User: What is the target?

Expert: It is ferredoxin:thioredoxin reductase from a Euryarchaeota archaeon, possibly just one domain of it. The site combines a helical face with neighbouring loops.

User: Here is the target sequence: MTAAISDEEIEKHTNTLRNFAKSTGYTLNPDDAFLRIIVIGLLENKKRFGYASCPCRIADGQLEKDKDIICPCVYRDPDLVEYGRCLCGLYVNEDYISGKKGREPIPDRRKTHKMSR

And the starting antibody Fv: VH: EVQLQESGPGLVKPGGSLSLSCAASGFTFNNYLMSWVRQTPERGLEWVAYILPNGITSYAPSTVKGRFTVSRDNAKNTLYLQMNSLTSEDTAVYYCAASPLGFGPNFDYWGQGTLVTVSS VL: DIQMTQSPASLSASVGDRVTITCRASENVKNYVAWYQQKPGKSPKLLVYNANKLEEGVPSRFSGSGSGTDFSLTISSLQPEDFATYYCQHNYKPPFTFGSGTKLEIK

Predicted starting complex, target first:
């Protein structure tokens, strides 16, 4: 599918995301094994589309249609409040970390009728 | 109740192709990382590939000789594995497995397995 | 690739015994190790994840321990239904490799 992404690229982007999360008052998922998977997904989407769309939502592949799902997506805050994590699990809150939330399925808030049927 | 059901067994000659499917129910499919894992008496359990809900994949190096392709159809709650250029080393029981997003992938749910035999 | 070296390959024990199965990773995998039980003719079943966390519904006689490279699964009082093969597996980074298994036979 896509060219291999180096461990160096993954680490660099992970640190960029950690710094951005800290500076904006958000918390990344502390599960390093999972975080690696999601960072690879973001980098692959950036190569495919030119922007880092959510690796757990199907992108249209057109920037104008995908603005709502560019990481961090517009659904992050409501999902954090209600479920303790965003859909892909990149961002989490204290309810998730403590185990109070995070195990329930998250319904897709995105209005893409052909994809969410 | 979570269920994963692989397509029925297959017998194929070396060099041939086979497609597997796995029907899922009892959980929200697009919240799960899906995987294929295979098993032989000689090599034991071997992770083959995973696929994220948006279609981004990863393959084990021994499998990534360009022969296997994993895909999923979230509308049909179905996971697929296309296997080409098969050899006798691909004879195994193939399982589909599901892992919830947010955690390093533990294989929380497994199908019953389906036998693929590659033999003259 | 990270290799998981599991021992022993087979083990015979009596009901009521305490048994311990070990697994060594070729690299540091932190706590990203899971243990699976597989009975003949059945698919694997997750017992332990993140080295020491018990999956829901798994009897409390099972426990996992370890971090880094050395891990173990312990059954504190062996029951007849524990006859199975046990596998360790790391999920630290792809490829997610399994140990070769420990066949537990109950005498």
């Amino acid at each position: 599918m896509t060219a291999a992404i180096s461990d160096e690229e993954i680490e660099k982007h992970t640190n960029t995301l950690r710094n951005f999360a800290k500076s904006t008052g958000y918390t990344l998922n502390p599960d390093d094994a999972f975080l690696r998977i999601i960072v690879i997904g973001l980098l692959e989407n950036k190569k495919r589309f030119g922007y880092a769309s959510c690796p757990c939502r199907i992108a249209d592949g057109q920037l104008e249609k995908d603005k709502d799902i560019i990481c961090p997506c517009v659904y992050r805050d409501p999902d954090l409040v209600e479920y303790g994590r965003c859909l892909c699990g990149l961002y989490v809150n204290e309810d998730y970390i403590s185990g109070k939330k995070g195990r329930e399925p998250i319904p897709d808030r995105r209005k893409t009728h052909k994809m969410s049927r | 109740e979570v269920q994963l059901q692989e397509s029925g067994p297959g017998l194929v000659k070396p060099g041939g192709s086979l497609s597997l499917s796995c029907a899922a129910s009892g959980f929200t499919f697009n919240n799960y990382l899906m995987s294929w894992v295979r098993q032989t008496p000689e090599r034991g359990l071997e992770w083959v590939a995973y696929i994220l809900p948006n279609g981004i994949t990863s393959y084990a190096p021994s499998t990534v000789k360009g022969r296997f392709t994993v895909s999923r159809d979230n509308a049909k709650n179905t996971l697929y594995l296309q296997m080409n250029s098969l050899t006798s080393e691909d004879t195994a029981v193939y399982y589909c497995a599901a892992s919830p997003l947010g955690f390093g992938p533990n294989f929380d749910y497994w199908g019953q397995g389906t036998l693929v035999t590659v033999s003259s | 690739d990270i290799q998981m070296t599991q021992s022993p390959a087979s083990l015979s024990a009596s009901v009521g015994d305490r048994v311990t199965i070990t697994c060594r990773a070729s690299e540091n995998v932190k706590n990203y190790v899971a243990w699976y039980q597989q009975k003949p003719g059945k698919s694997p079943k997750l017992l332990v994840y993140n080295a020491n966390k018990l999956e829901e519904g798994v009897p409390s006689r099972f426990s996992g321990s370890g971090s880094g490279t050395d891990f173990s699964l312990t059954i504190s009082s062996l029951q007849p239904e524990d006859f199975a093969t046990y596998y360790c597996q790391h999920n630290y980074k792809p490829p997610f490799t399994f140990g070769s298994g420990t066949k537990l036979e109950i005498k």

How should I read the trials?

Expert: All structures and binding effects are computed estimates that only experiments could confirm. Each change is compared with the reference, the best design so far. Numbering runs sequentially along each chain.

User: Heavy-chain N54, in CDR-H2, packs on target P55, C56 and R57 and hydrogen-bonds to the P55 backbone. Is N54V a tighter or looser binder?

Expert: Looser, by prediction. Valine keeps the packing and reaches target I58, but its side chain cannot hydrogen-bond, which probably outweighs the gain.

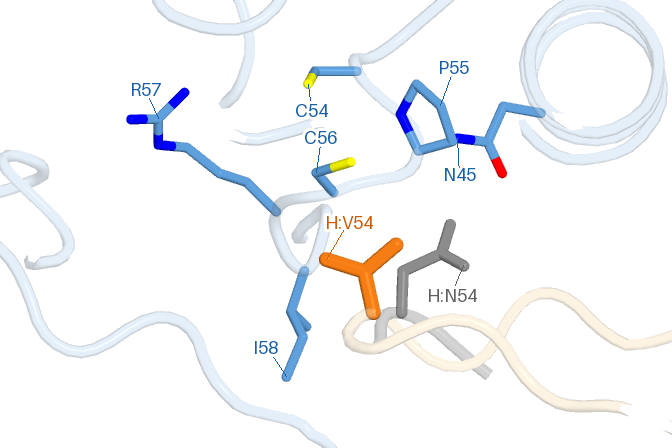
Heavy-chain N54V beside target P55 to I58, with the old side chain gray, the new orange and the target blue. Dashes in these pictures mark polar contacts in a single prediction; some don't hold up in repeat predictions, and the text doesn't count them.

User: Heavy-chain P105, in CDR-H3, touches target I37. Briefly: P105L and binding?

Expert: Predicted binding improves, so this becomes the reference. Leucine spans target A33, F34 and I37, apparently covering the hydrophobic helix face better, though some hydrogen bonds elsewhere are lost.

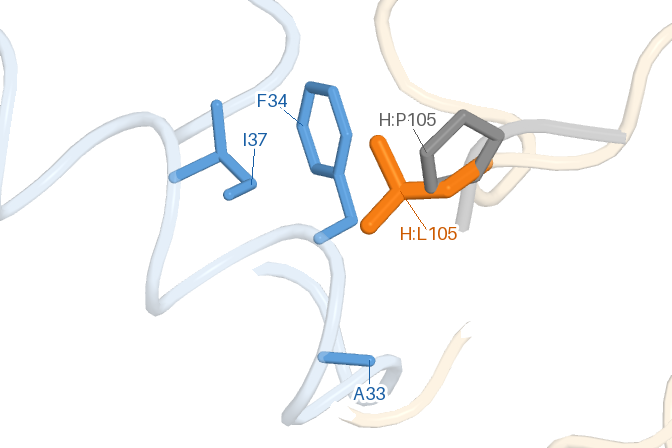
Heavy-chain P105L with target A33, F34 and I37.

User: Heavy-chain P100, in the same loop, only grazes target R103. Is the binder improved by P100Q?

Expert: It appears so in the predictions, and the change is kept. Glutamine packs on that arginine and hydrogen-bonds to its backbone, probably anchoring a target loop that proline hardly engages.

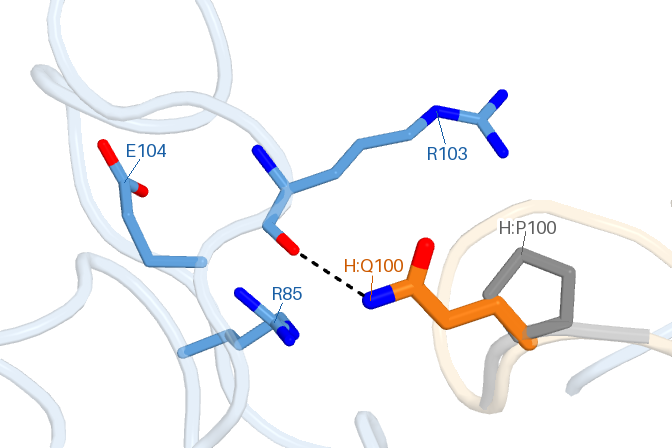
Heavy-chain P100Q with target R85, R103 and E104.

User: Light-chain Y92, in CDR-L3, brushes target A33 and R36. How does Y92Q alter recognition?

Expert: Modelled recognition is essentially unchanged, so the reference stands. Glutamine just skims A33, and neither side chain seems to contribute much.

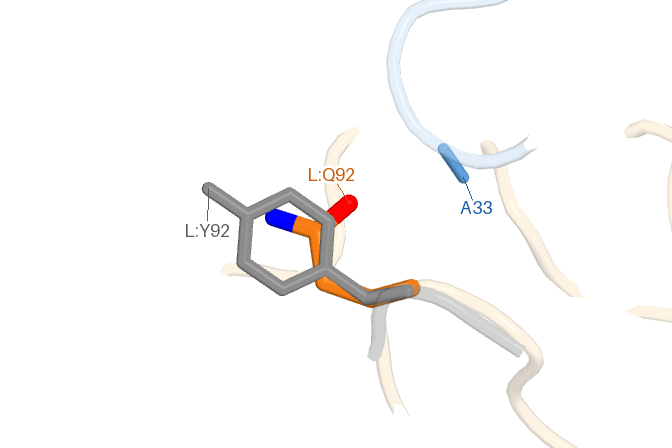
Light-chain Y92Q near target A33.

User: Heavy-chain F103, in CDR-H3, rests against target R85, Y96 and R103. Can you tell me how binding shifts, if at all, with F103Y?

Expert: Predicted binding shifts downward. Tyrosine keeps only Y96, and heavy-chain Q100 loses its backbone bond to target R103. The added hydroxyl may stop the ring from settling against the arginines.

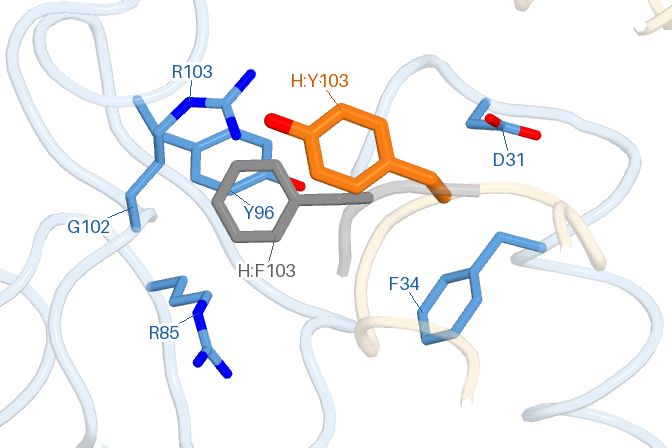
Heavy-chain F103Y with target R85, Y96 and R103.

User: With those same phenylalanine contacts at stake, is heavy-chain F103N tighter or looser?

Expert: It is predicted to be looser. Asparagine hydrogen-bonds to target Y96 but gives up the packing, and a salt bridge from heavy-chain D108 to target R103 disappears. Both replacements suggest this spot prefers a plain nonpolar ring.

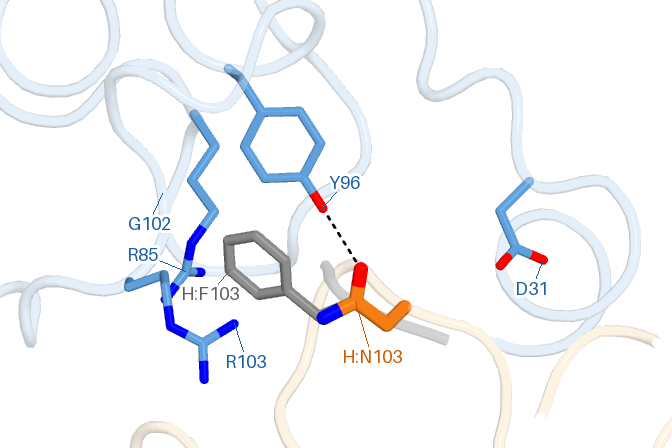
Heavy-chain F103N with target R85, Y96 and R103.

User: Heavy-chain Y50, in CDR-H2, lies against target I37. Briefly: Y50W and binding?

Expert: No clear effect is predicted, and tyrosine stays. Tryptophan meets the same isoleucine, so either ring seems sufficient.

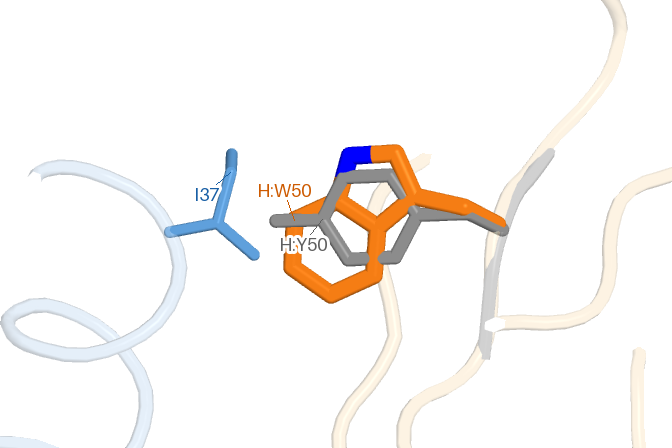
Heavy-chain Y50W against target I37.

User: Heavy-chain T57, also in CDR-H2, has no lasting target contact. Is the binder improved by T57N?

Expert: The predictions say so, making this the reference. Asparagine packs on target G41 and hydrogen-bonds to E44 and N45, while heavy-chain I56 moves onto target R48 and F49. An amide both donates and accepts hydrogen bonds, which likely suits this polar stretch of helix.

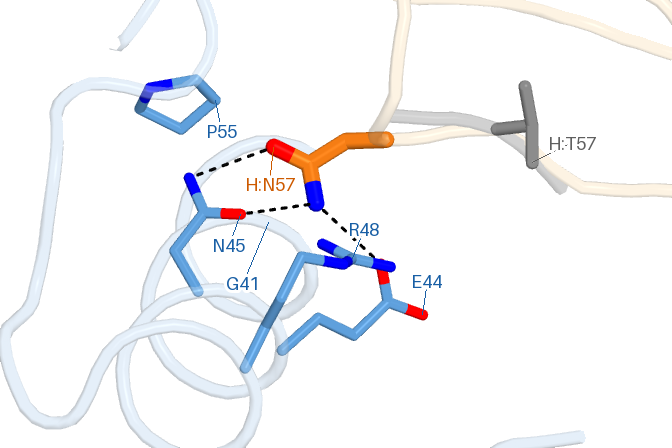
Heavy-chain T57N with target G41, E44 and N45, the old binder overlaid on the new pose.

User: Heavy-chain L101, in CDR-H3, nestles against target F34, C56 and C88. How does L101H alter recognition?

Expert: Modelled recognition worsens. Histidine adds target I38 and a hydrogen bond to the C88 backbone, but heavy-chain D108 loses its salt bridge. A polar ring may sit poorly in this largely nonpolar recess.

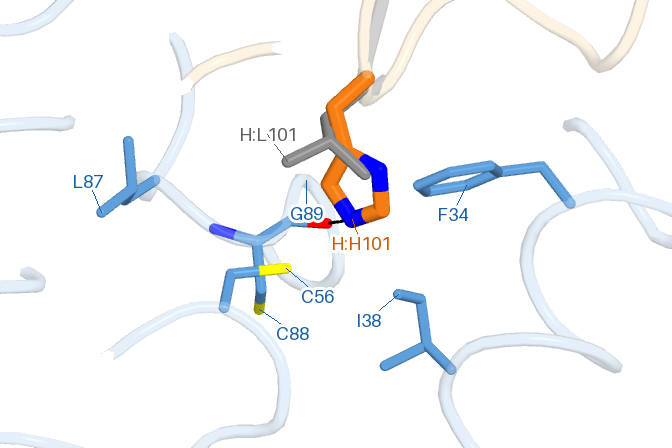
Heavy-chain L101H among target F34, I38, C56 and C88.

User: Heavy-chain N57 now engages target G41, E44 and N45. How does binding shift with N57R?

Expert: Downward, as computed. Arginine finds no stable partner, even with the acidic E44 available, and heavy-chain I56 leaves target R48 and F49. It is probably too long to reproduce the amide's fit.

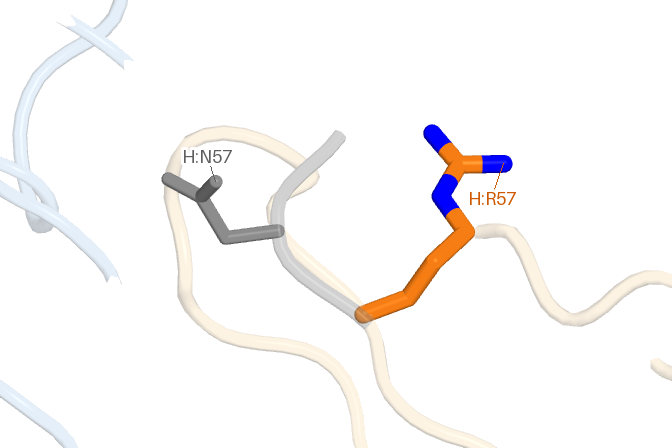
Heavy-chain N57R, the old binder overlaid on the new pose, with no target residue close enough to draw.

User: Light-chain F96, in CDR-L3, scarcely reaches target I37. Is F96W tighter or looser?

Expert: Neither; predicted affinity roughly matches the reference, which stays. Tryptophan does pack on I37, but other binder residues already cover it, perhaps leaving little to gain.

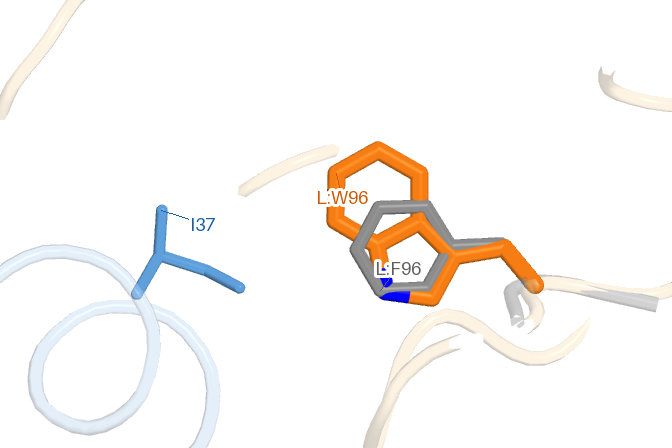
Light-chain F96W next to target I37.

User: Heavy-chain N31, in CDR-H1, hydrogen-bonds to the backbone of target I106. Briefly: N31I and binding?

Expert: Predicted binding is impaired. Isoleucine packs on target L87 instead, while heavy-chain Q100 and D108 lose contacts with target R103. The asparagine may help hold that target loop in place.

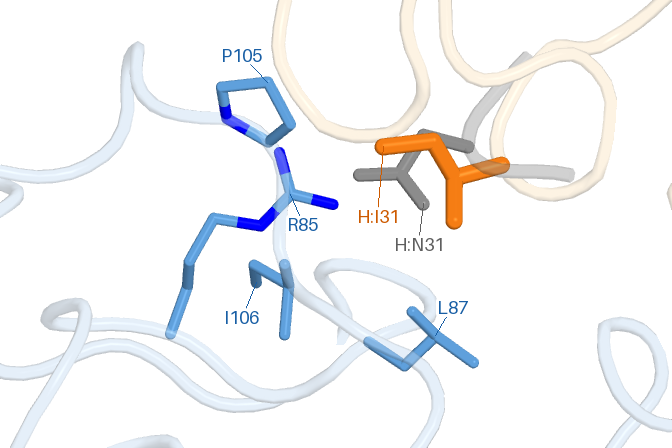
Heavy-chain N31I with target L87 and I106.

User: Light-chain K30, in CDR-L1, forms a salt bridge with target D32. Is the binder improved by K30I?

Expert: It appears not; predicted binding hardly changes, and lysine stays. Isoleucine makes no regular contact, so the bridge seems dispensable, perhaps because water competes for those charges.

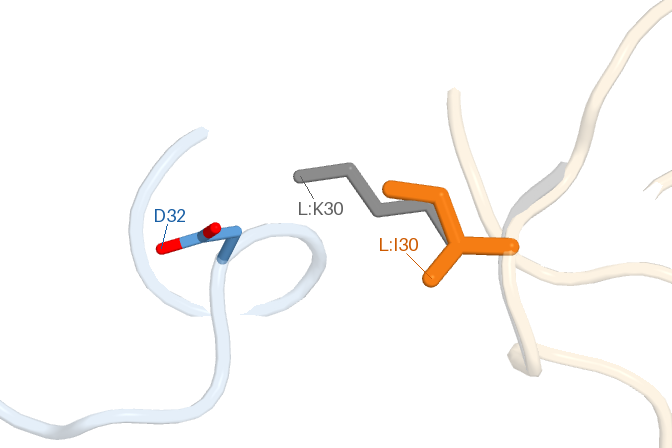
Light-chain K30I near target D32.

User: Back to heavy-chain L101, against target F34, C56 and C88. How does L101V alter recognition?

Expert: It is about the same in the model, so leucine remains. Valine keeps those partners, suggesting a smaller aliphatic side chain is enough.

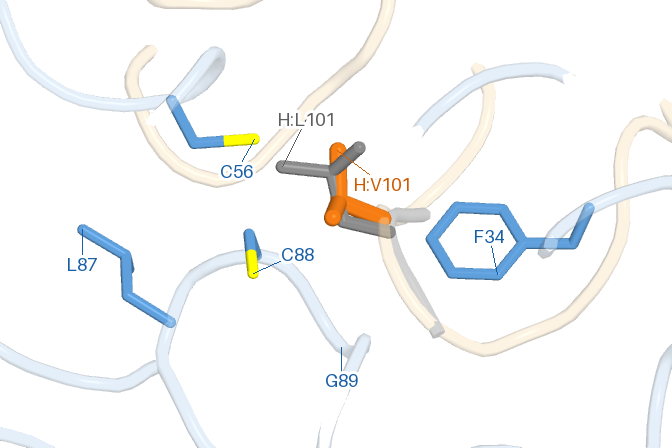
Heavy-chain L101V with target F34, C56 and C88.

User: Light-chain Y32, in CDR-L1, covers target D31, D32 and A33 and hydrogen-bonds to the D32 backbone. Does binding shift with Y32H?

Expert: No real shift is predicted, and the reference holds. Histidine hydrogen-bonds to target D32 and packs on A33, apparently doing a similar job.

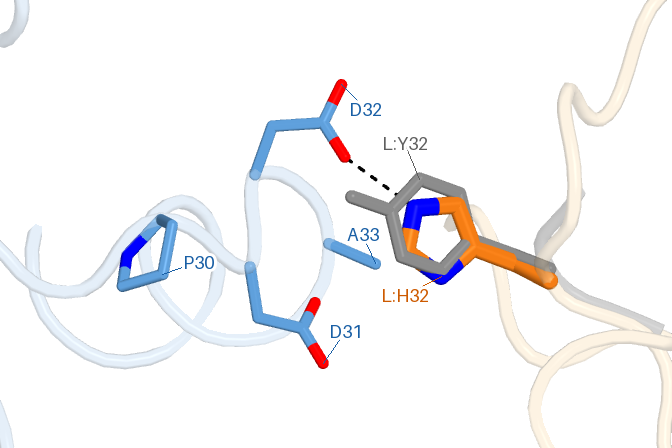
Light-chain Y32H with target D31, D32 and A33.

User: Heavy-chain L101 still meets target F34, C56 and C88. Is L101W tighter or looser?

Expert: Far looser, by prediction. Tryptophan adds target I37, I38 and a hydrogen bond to the C88 backbone. However, heavy-chain G102 loses its bond to target N29, and heavy-chain Q100 and D108 lose contacts with target R103. The bulky ring probably displaces CDR-H3.

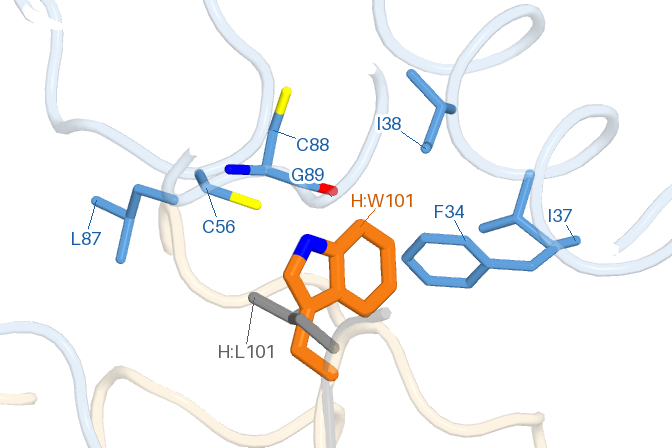
Heavy-chain L101W among target F34, I37, I38, C56 and C88.

User: Which design is best overall?

Expert: The one carrying heavy-chain T57N/P100Q/P105L, predicted to bind far better than the start, with a confidently modelled interface.

Its sequence is: VH: EVQLQESGPGLVKPGGSLSLSCAASGFTFNNYLMSWVRQTPERGLEWVAYILPNGINSYAPSTVKGRFTVSRDNAKNTLYLQMNSLTSEDTAVYYCAASQLGFGLNFDYWGQGTLVTVSS VL: DIQMTQSPASLSASVGDRVTITCRASENVKNYVAWYQQKPGKSPKLLVYNANKLEEGVPSRFSGSGSGTDFSLTISSLQPEDFATYYCQHNYKPPFTFGSGTKLEIK

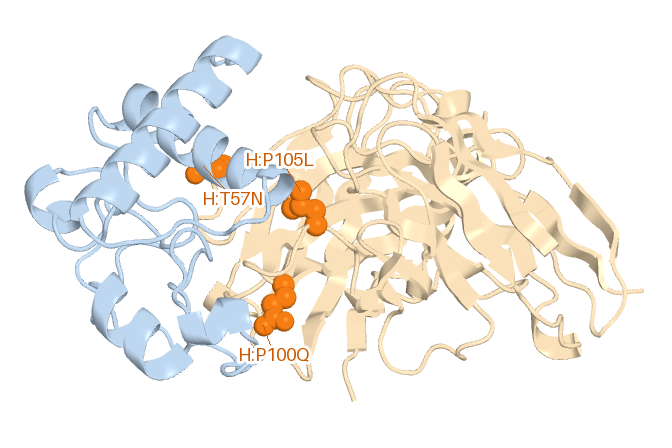
The final complex, target pale blue and binder pale orange, with changed side chains as orange spheres.

User: What does this target want from a binder?

Expert: The predictions favor a nonpolar core from CDR-H3: heavy-chain L105 across target A33, F34 and I37, leucine or valine at heavy-chain 101 against target F34, C56 and C88, and heavy-chain F103 against target R85, Y96 and R103.

Around that core they favor heavy-chain amides: N31 for the target's I106 backbone, N54 for its P55 backbone, N57 for its E44 and N45, and Q100 for its R103. The tested light-chain positions and heavy-chain 50 tolerate their replacements without clear benefit.

On the heavy chain, the predictions argue against rings at 101, especially tryptophan, added polarity at 103, arginine at 57, and hydrophobic replacements at 31 or 54. Extra contacts at one position can come at the expense of others nearby.